# Antibody design against an Mrr-like N-terminal domain

The target is a restriction system protein containing an Mrr-like N-terminal domain. Its site is largely helical and combines exposed leucines and aromatic residues with glutamates and a basic C-terminal stretch.

Target sequence: MSNVNVVTPEVGLPERKIITNRLFEFLYLKERQVPIQDVYTAMANVFQLTTAQQKLTLKSGASLFENEVRNAHTELKKKEYTTSTAKRGFWSISEKGKKVYLHSRLKKFN

Starting antibody Fv: VH: EVQLLESGGGLVQPGGSLRLSCAASGFTSSNYLMSWVRQAPGKGLEWVSAIDPDDGDTYYADSVKGRFTISRDNSKNTLYLQMNSLRAEDTAVYYCAKLSVALEYWGQGTLVTVSS VL: DIQMTQSPSSLSASVGDRVTITCRASQSIASYLNWYQQKPGKAPKLLIYAAGNLHSGVPSRFSGSGSGTDFTLTISSLQPEDFATYYCQQDNYLTIITFGQGTKVEIK

All structures and binding outcomes here come from prediction, not measurement. Binder residues carry H: (heavy) or L: (light), and target residues have no prefix. Numbering is sequential along each chain. The baseline is the best design so far, initially the starting Fv.

## 1. H:p.Leu33Gln + H:p.Ser100Asn

H:Leu33 in CDR-H1 rests against Leu106, while H:Ser100 in CDR-H3 hydrogen-bonds to Glu31 and, through its backbone, to Tyr28. The variant is predicted to be a far worse binder than the baseline. No reliable complex emerges. Losing a hydrophobic contact may contribute, but the replacements cannot be separated.

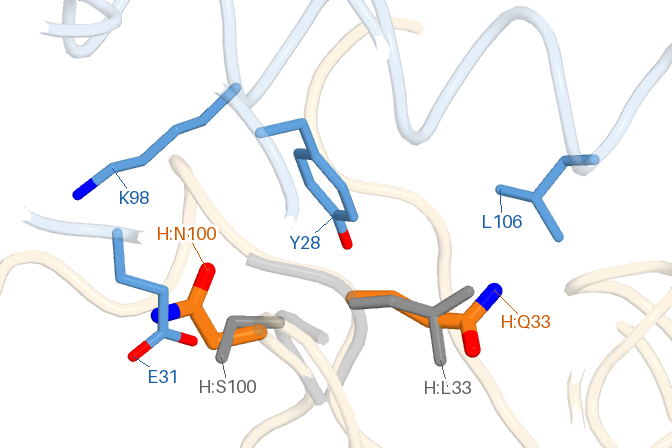
H:p.Leu33Gln + H:p.Ser100Asn overlaid on the earlier pose, with old side chains gray, new ones orange, and target Tyr28, Glu31, Lys98 and Leu106 blue. The close-ups each come from a single predicted structure, whose polar contacts are dashed; some don't hold up in repeat predictions, and the text doesn't count them.

## 2. L:p.Tyr32Gln

L:Tyr32 in CDR-L1 lies against Arg105 and hydrogen-bonds to Glu25 and Tyr101. Carrying glutamine, the binder is greatly impaired in predicted binding, and its placement is uncertain. Glutamine can hydrogen-bond, but probably lacks the ring's reach and flat surface for arginine.

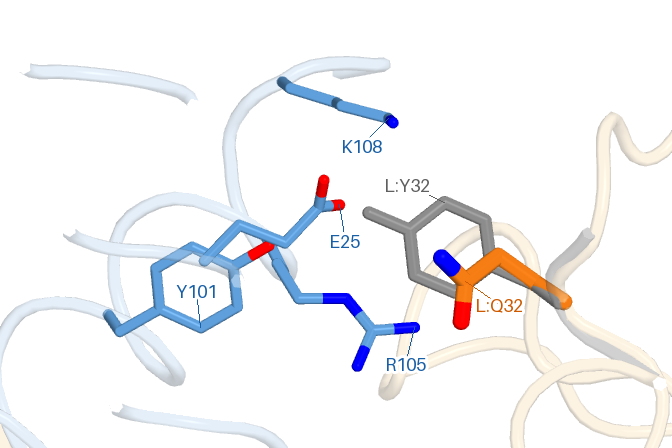
L:p.Tyr32Gln overlaid on the earlier pose, with Glu25, Tyr101 and Arg105.

## 3. L:p.Tyr49Phe

Framework residue L:Tyr49 contacts Leu29 and hydrogen-bonds to its backbone. Should the binder carry phenylalanine, its affinity is expected to fall. The complex is unresolved, but only the hydroxyl is removed, suggesting that the hydrogen bond matters.

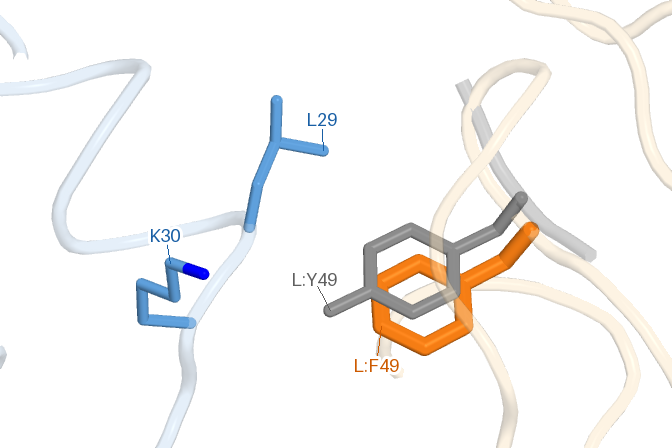
L:p.Tyr49Phe beside Leu29 and Lys30.

## 4. L:p.Tyr93Asn

L:Tyr93 in CDR-L3 leans on Phe109. The change to asparagine seems to help predicted binding, and this variant becomes the baseline. L:Asn93 still meets Phe109, so that contact needs no ring, while L:Tyr32 loses its bond to Tyr101. These contacts do not explain the gain.

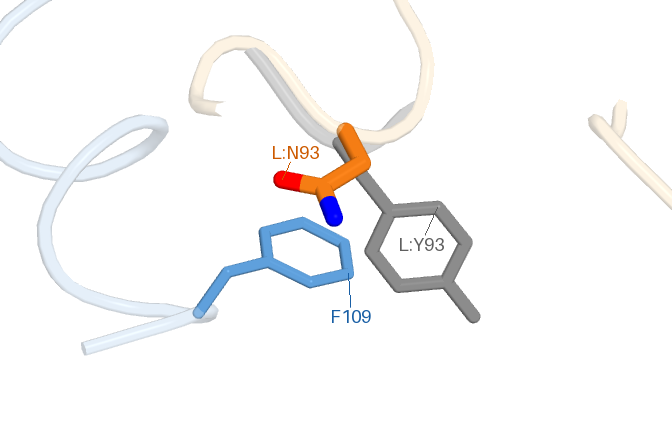
L:p.Tyr93Asn beside Phe109.

## 5. H:p.Asp52Ser + H:p.Asp57Arg

Both CDR-H2 aspartates form salt bridges with Lys107, and H:Asp52 also touches Leu106 and hydrogen-bonds to His103. Of the two designs, the better predicted binder is the baseline.

H:Ser52 only grazes Leu106, and H:Arg57 only grazes Asn110. The H:Asp55 bridge to Lys107 also disappears, as does packing by H:Tyr59 and H:Val101. Removing two negative charges and adding a positive one probably undoes the loop's match to lysine.

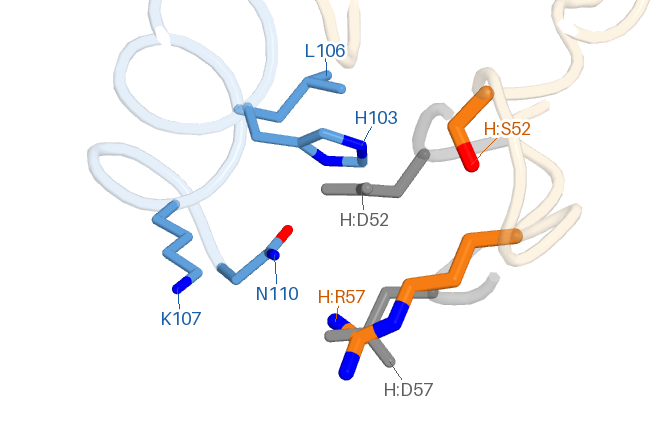
H:p.Asp52Ser + H:p.Asp57Arg with His103, Leu106, Lys107 and Asn110.

## 6. H:p.Asn31Arg + L:p.Thr95Val

H:Asn31 in CDR-H1 brushes Glu95, Lys99 and Leu102, while L:Thr95 in CDR-L3 skims Leu106, Phe109 and Asn110. The pair greatly weakens predicted binding and leaves no dependable pose. Arginine might repel Lys99, though valine could equally disturb its own loop.

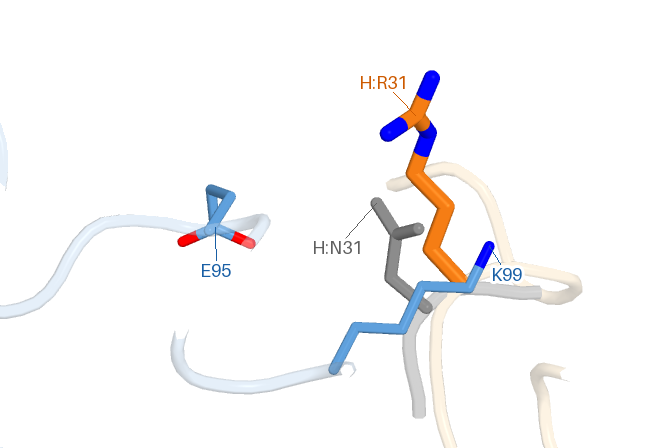
H:p.Asn31Arg overlaid on the earlier pose, with Glu95 and Lys99.

## 7. H:p.Asn31His + L:p.Leu54Arg

H:Asn31 touches the target lightly, and L:Leu54 in CDR-L2 makes no lasting contact. The variant is modelled as a worse binder than the baseline.

H:His31 settles against Lys99, and L:Arg54 remains unengaged. Three heavy-chain contacts vanish: the H:Asp52 hydrogen bond to His103, H:Asp54 against Lys99, and H:Tyr59 against Leu106. These losses may outweigh the new packing.

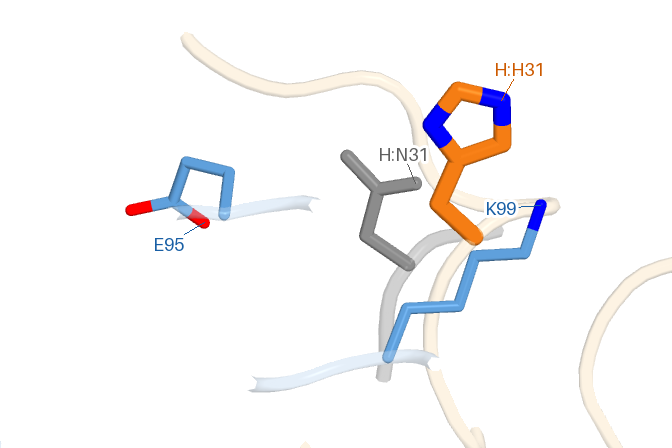
H:p.Asn31His beside Glu95 and Lys99.

## 8. H:p.Asn31Asp

Here H:Asn31, near both Glu95 and Lys99, changes alone. Carrying aspartate, the binder is impaired in computed binding. H:Asp31 forms a salt bridge with Lys99, yet the same three contacts disappear as in trial 7. Engaging Lys99 from here may displace the neighboring loop, so a new salt bridge need not be a net gain.

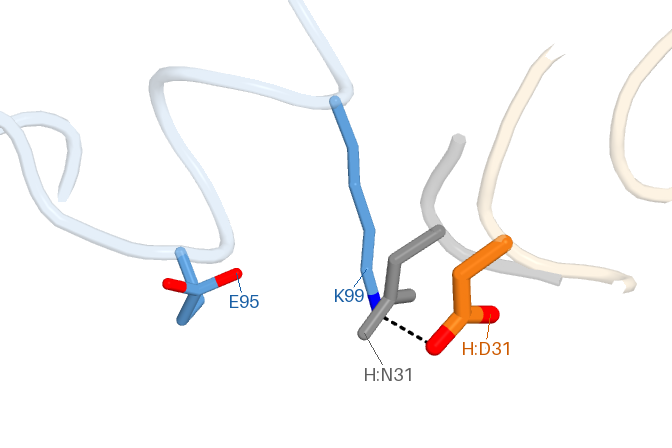
H:p.Asn31Asp beside Glu95 and Lys99.

## 9. H:p.Asp55Pro

H:Asp55 in CDR-H2 contacts His103 and pairs with Lys107. With proline here, affinity is expected to fall sharply. H:Pro55 has no stable target partner, and those three contacts are again lost. Proline removes a charge and restricts the backbone, and either could unsettle this acidic loop.

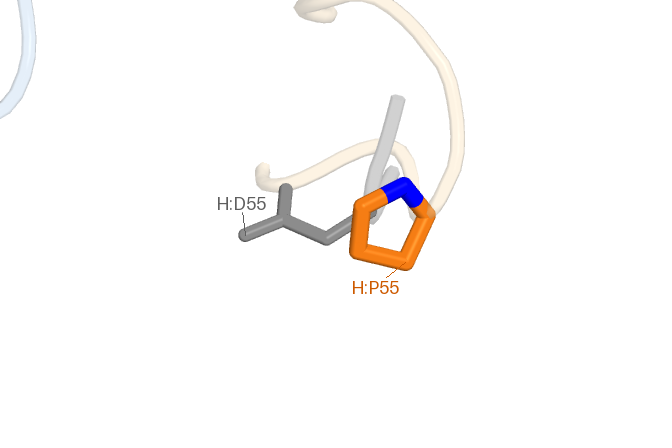
H:p.Asp55Pro with the old binder overlaid on the new pose and no target residue close enough to draw.

## 10. H:p.Ser100Gly + L:p.Asn93Tyr

The H:Ser100 backbone bonds to Tyr28, and L:Asn93 contacts Phe109. The combined change seems to hurt predicted binding badly, with no trustworthy complex. It reverses trial 4, and glycine may also loosen CDR-H3, though its share is not tested alone.

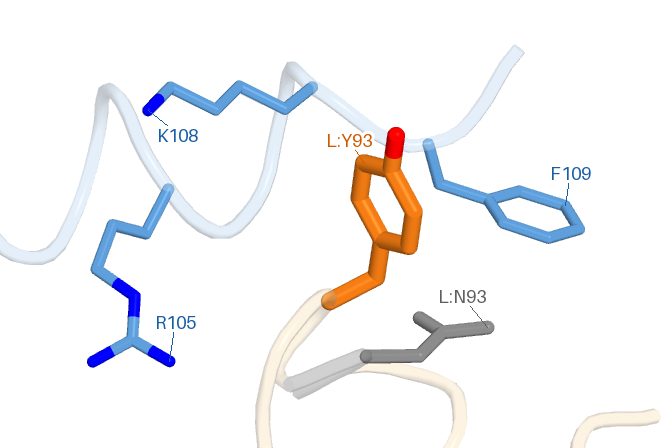
L:p.Asn93Tyr with Arg105, Lys108 and Phe109.

## 11. H:p.Pro53Ser

H:Pro53 in CDR-H2 sits against Leu102. Between baseline and variant, the better predicted binder is the baseline. H:Ser53 merely brushes Lys99. H:Leu99 picks up Leu102, but H:Asp55 loses its bridge to Lys107. A small polar residue may support the loop less well than a nonpolar one.

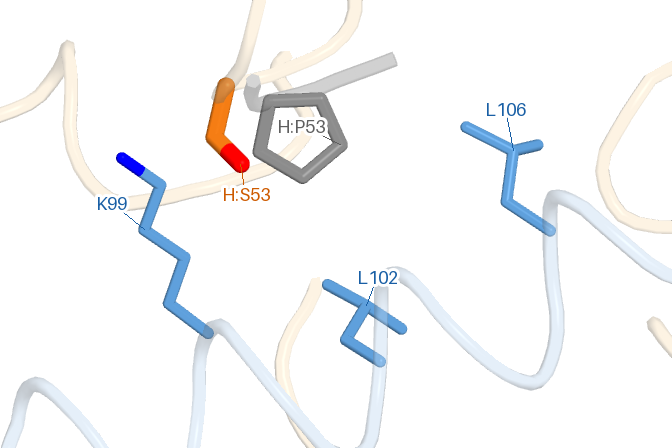
H:p.Pro53Ser with Lys99, Leu102 and Leu106.

## 12. H:p.Asp52Gln + L:p.Asn92Tyr

H:Asp52 engages His103, Leu106 and Lys107, whereas L:Asn92 in CDR-L3 hardly reaches Arg105 and Phe109. Together the replacements greatly weaken modelled binding, and the pose is uncertain. The lost charge is a plausible cause, as in trial 5, but so is tyrosine's bulk.

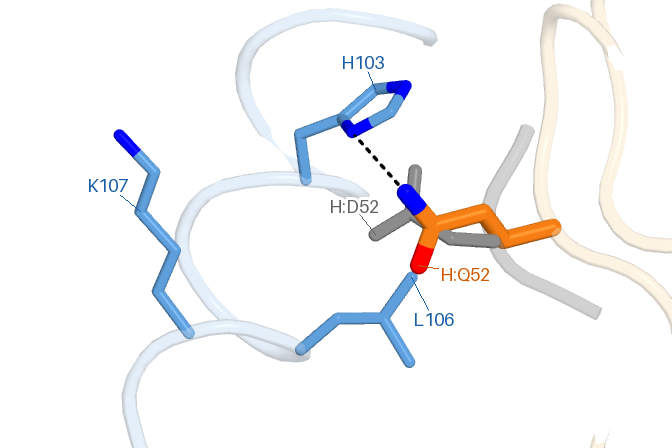
H:p.Asp52Gln with His103, Leu106 and Lys107.

## 13. L:p.Leu94Tyr

L:Leu94 in CDR-L3 nestles against Arg105 and Leu106. The tyrosine variant is predicted to be a far worse binder than the baseline. It cannot be placed reliably; perhaps the larger, rigid ring does not fit the space leucine fills.

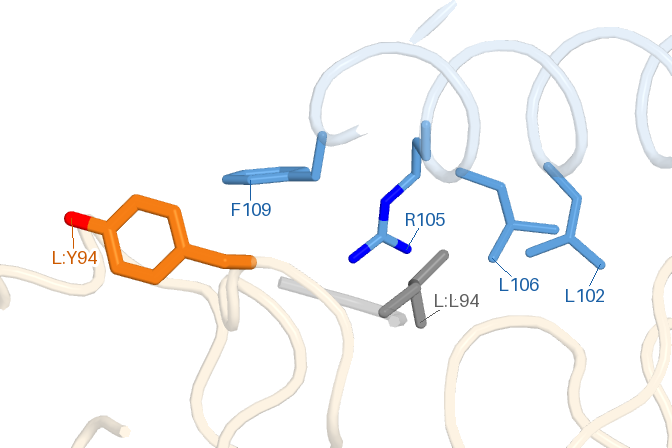
L:p.Leu94Tyr overlaid on the earlier pose, with Leu102, Arg105, Leu106 and Phe109.

## 14. L:p.Asn93Glu

L:Asn93 lies against Phe109. Carrying glutamate, the binder is severely impaired in predicted binding, without a settled pose. Tyrosine and asparagine both make this contact and are neutral, so a charge beside the phenyl ring may be costly.

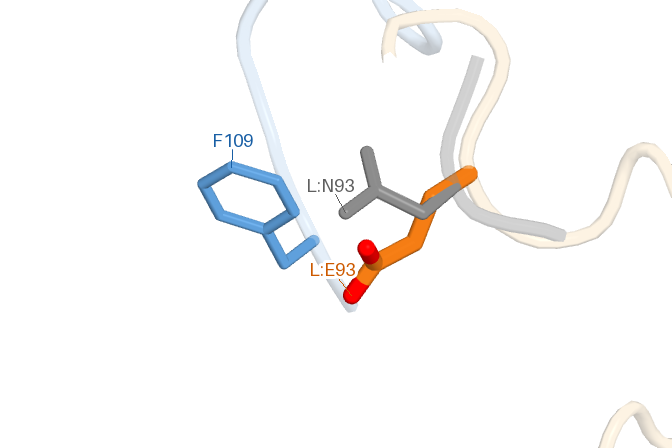
L:p.Asn93Glu beside Phe109.

## 15. L:p.Asn92Ser + L:p.Leu94Pro

L:Asn92 grazes Arg105 and Phe109, while L:Leu94 presses on Arg105 and Leu106. Should the binder carry both replacements, its computed affinity falls steeply. No convincing complex forms. Proline might distort CDR-L3, but a contribution from serine cannot be excluded.

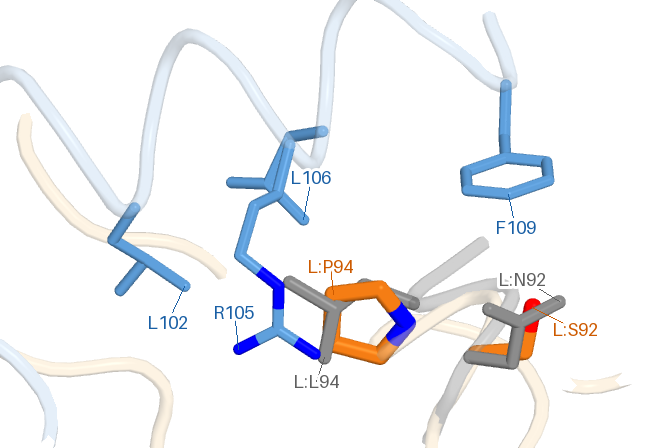
L:p.Asn92Ser + L:p.Leu94Pro with Leu102, Arg105, Leu106 and Phe109.

## 16. L:p.Leu94Ser

L:Leu94 offers a nonpolar surface to Arg105 and Leu106. The change to serine seems to hurt predicted binding greatly, leaving the geometry unclear. Since both larger tyrosine and smaller serine fare poorly, the position probably needs leucine's shape and hydrophobicity together.

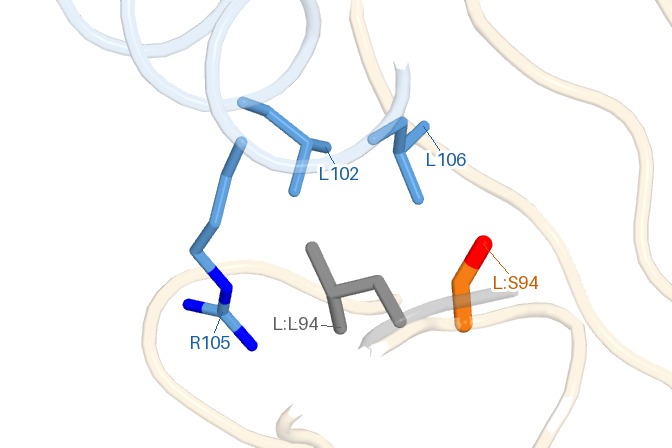
L:p.Leu94Ser with Leu102, Arg105 and Leu106.

## 17. L:p.Tyr49Trp

In this baseline, L:Tyr49 touches Leu29 and Glu31 and bonds to the Leu29 backbone. Tryptophan strongly weakens predicted binding and gives no secure pose. Like phenylalanine it lacks the hydroxyl, and its added bulk may explain the larger loss.

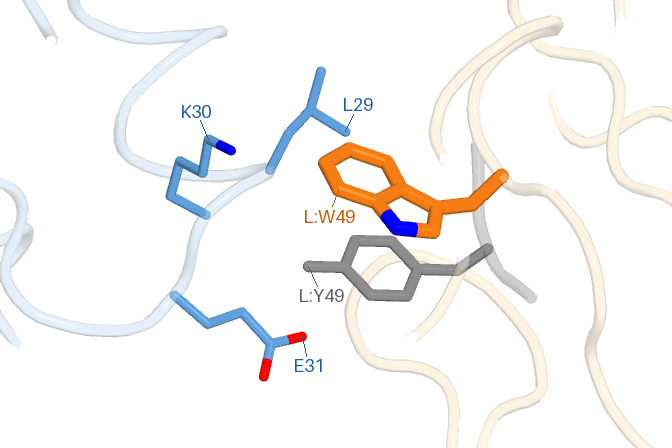
L:p.Tyr49Trp with Leu29, Lys30 and Glu31.

## 18. H:p.Pro53Leu + L:p.Asn53Phe

H:Pro53 contacts Leu102, while L:Asn53 in CDR-L2 only skims Lys30. Of the two designs, the better predicted binder is the variant, by a wide margin, and it becomes the baseline.

The pose shifts. L:Phe53 lies among Phe26, Ala42, Met43 and Val46, along with Arg22 and Glu25, whereas H:Leu53 makes no lasting contact. H:Asn31 gains hydrogen bonds to Glu95 and packing against Lys98. In exchange, H:Tyr32 releases Glu95, H:Asp52 leaves Leu106, and H:Asp54 leaves Lys99. Covering a largely hydrophobic patch with a ring is a plausible source of the gain, but neither replacement is tested alone, and removing proline could help the shift.

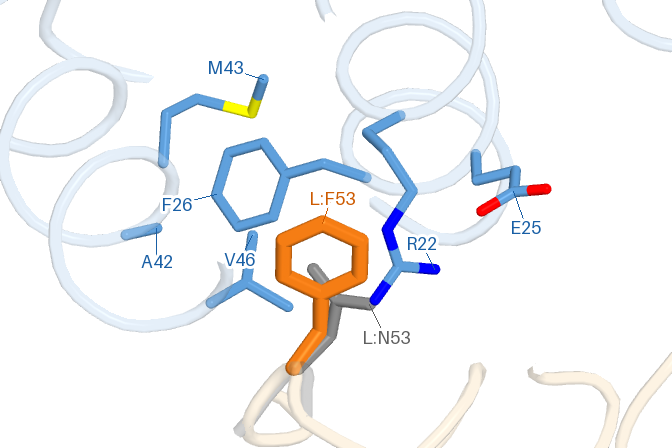
L:p.Asn53Phe with the old binder overlaid on the new pose, showing Arg22, Glu25, Phe26, Ala42, Met43 and Val46.

## What the target wants from a binder

The best design overall carries L:p.Tyr93Asn + H:p.Pro53Leu + L:p.Asn53Phe and is predicted to bind far better than the start.

Final sequence: VH: EVQLLESGGGLVQPGGSLRLSCAASGFTSSNYLMSWVRQAPGKGLEWVSAIDLDDGDTYYADSVKGRFTISRDNSKNTLYLQMNSLRAEDTAVYYCAKLSVALEYWGQGTLVTVSS VL: DIQMTQSPSSLSASVGDRVTITCRASQSIASYLNWYQQKPGKAPKLLIYAAGFLHSGVPSRFSGSGSGTDFTLTISSLQPEDFATYYCQQDNNLTIITFGQGTKVEIK

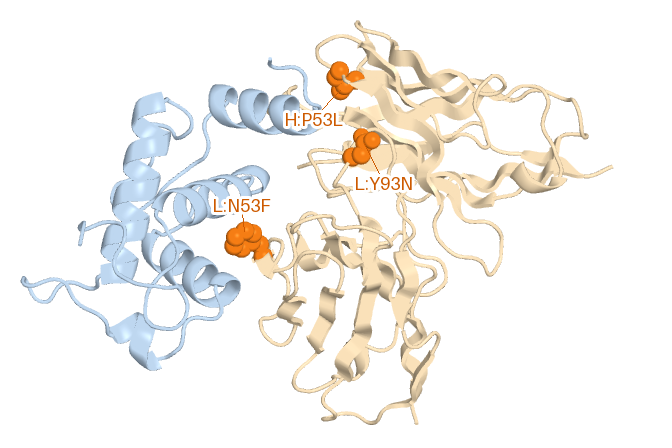
The final complex, with the target pale blue, the binder pale orange, and side chains that differ from the start as orange spheres.

The predictions favor aromatic and nonpolar packing from the light chain. L:Phe53, introduced alongside H:Leu53, covers the patch around Phe26 and Met43. L:Tyr49 supplies both a ring and a hydrogen bond, now to the Phe26 backbone. L:Tyr32 and L:Leu94 flank Arg105, which pairs with L:Asp91, and L:Leu94 also meets Leu106. Neutral L:Asn93 is preferred to tyrosine or glutamate.

On the heavy chain, they favor an acidic CDR-H2 facing the basic tail: H:Asp52, H:Asp55 and H:Asp57 pair with Lys107 initially and Lys108 in the final pose. H:Asn31 hydrogen-bonds to Glu95, H:Leu33 covers Leu102, and H:Ser100 and H:Val101 hold Tyr28.

Judged before the pose shift, the predictions disfavor stripping charge from CDR-H2, putting serine in place of its proline, replacing L:Tyr32, L:Tyr49 or L:Leu94, and gaining a contact with Lys99 at the expense of established ones nearby.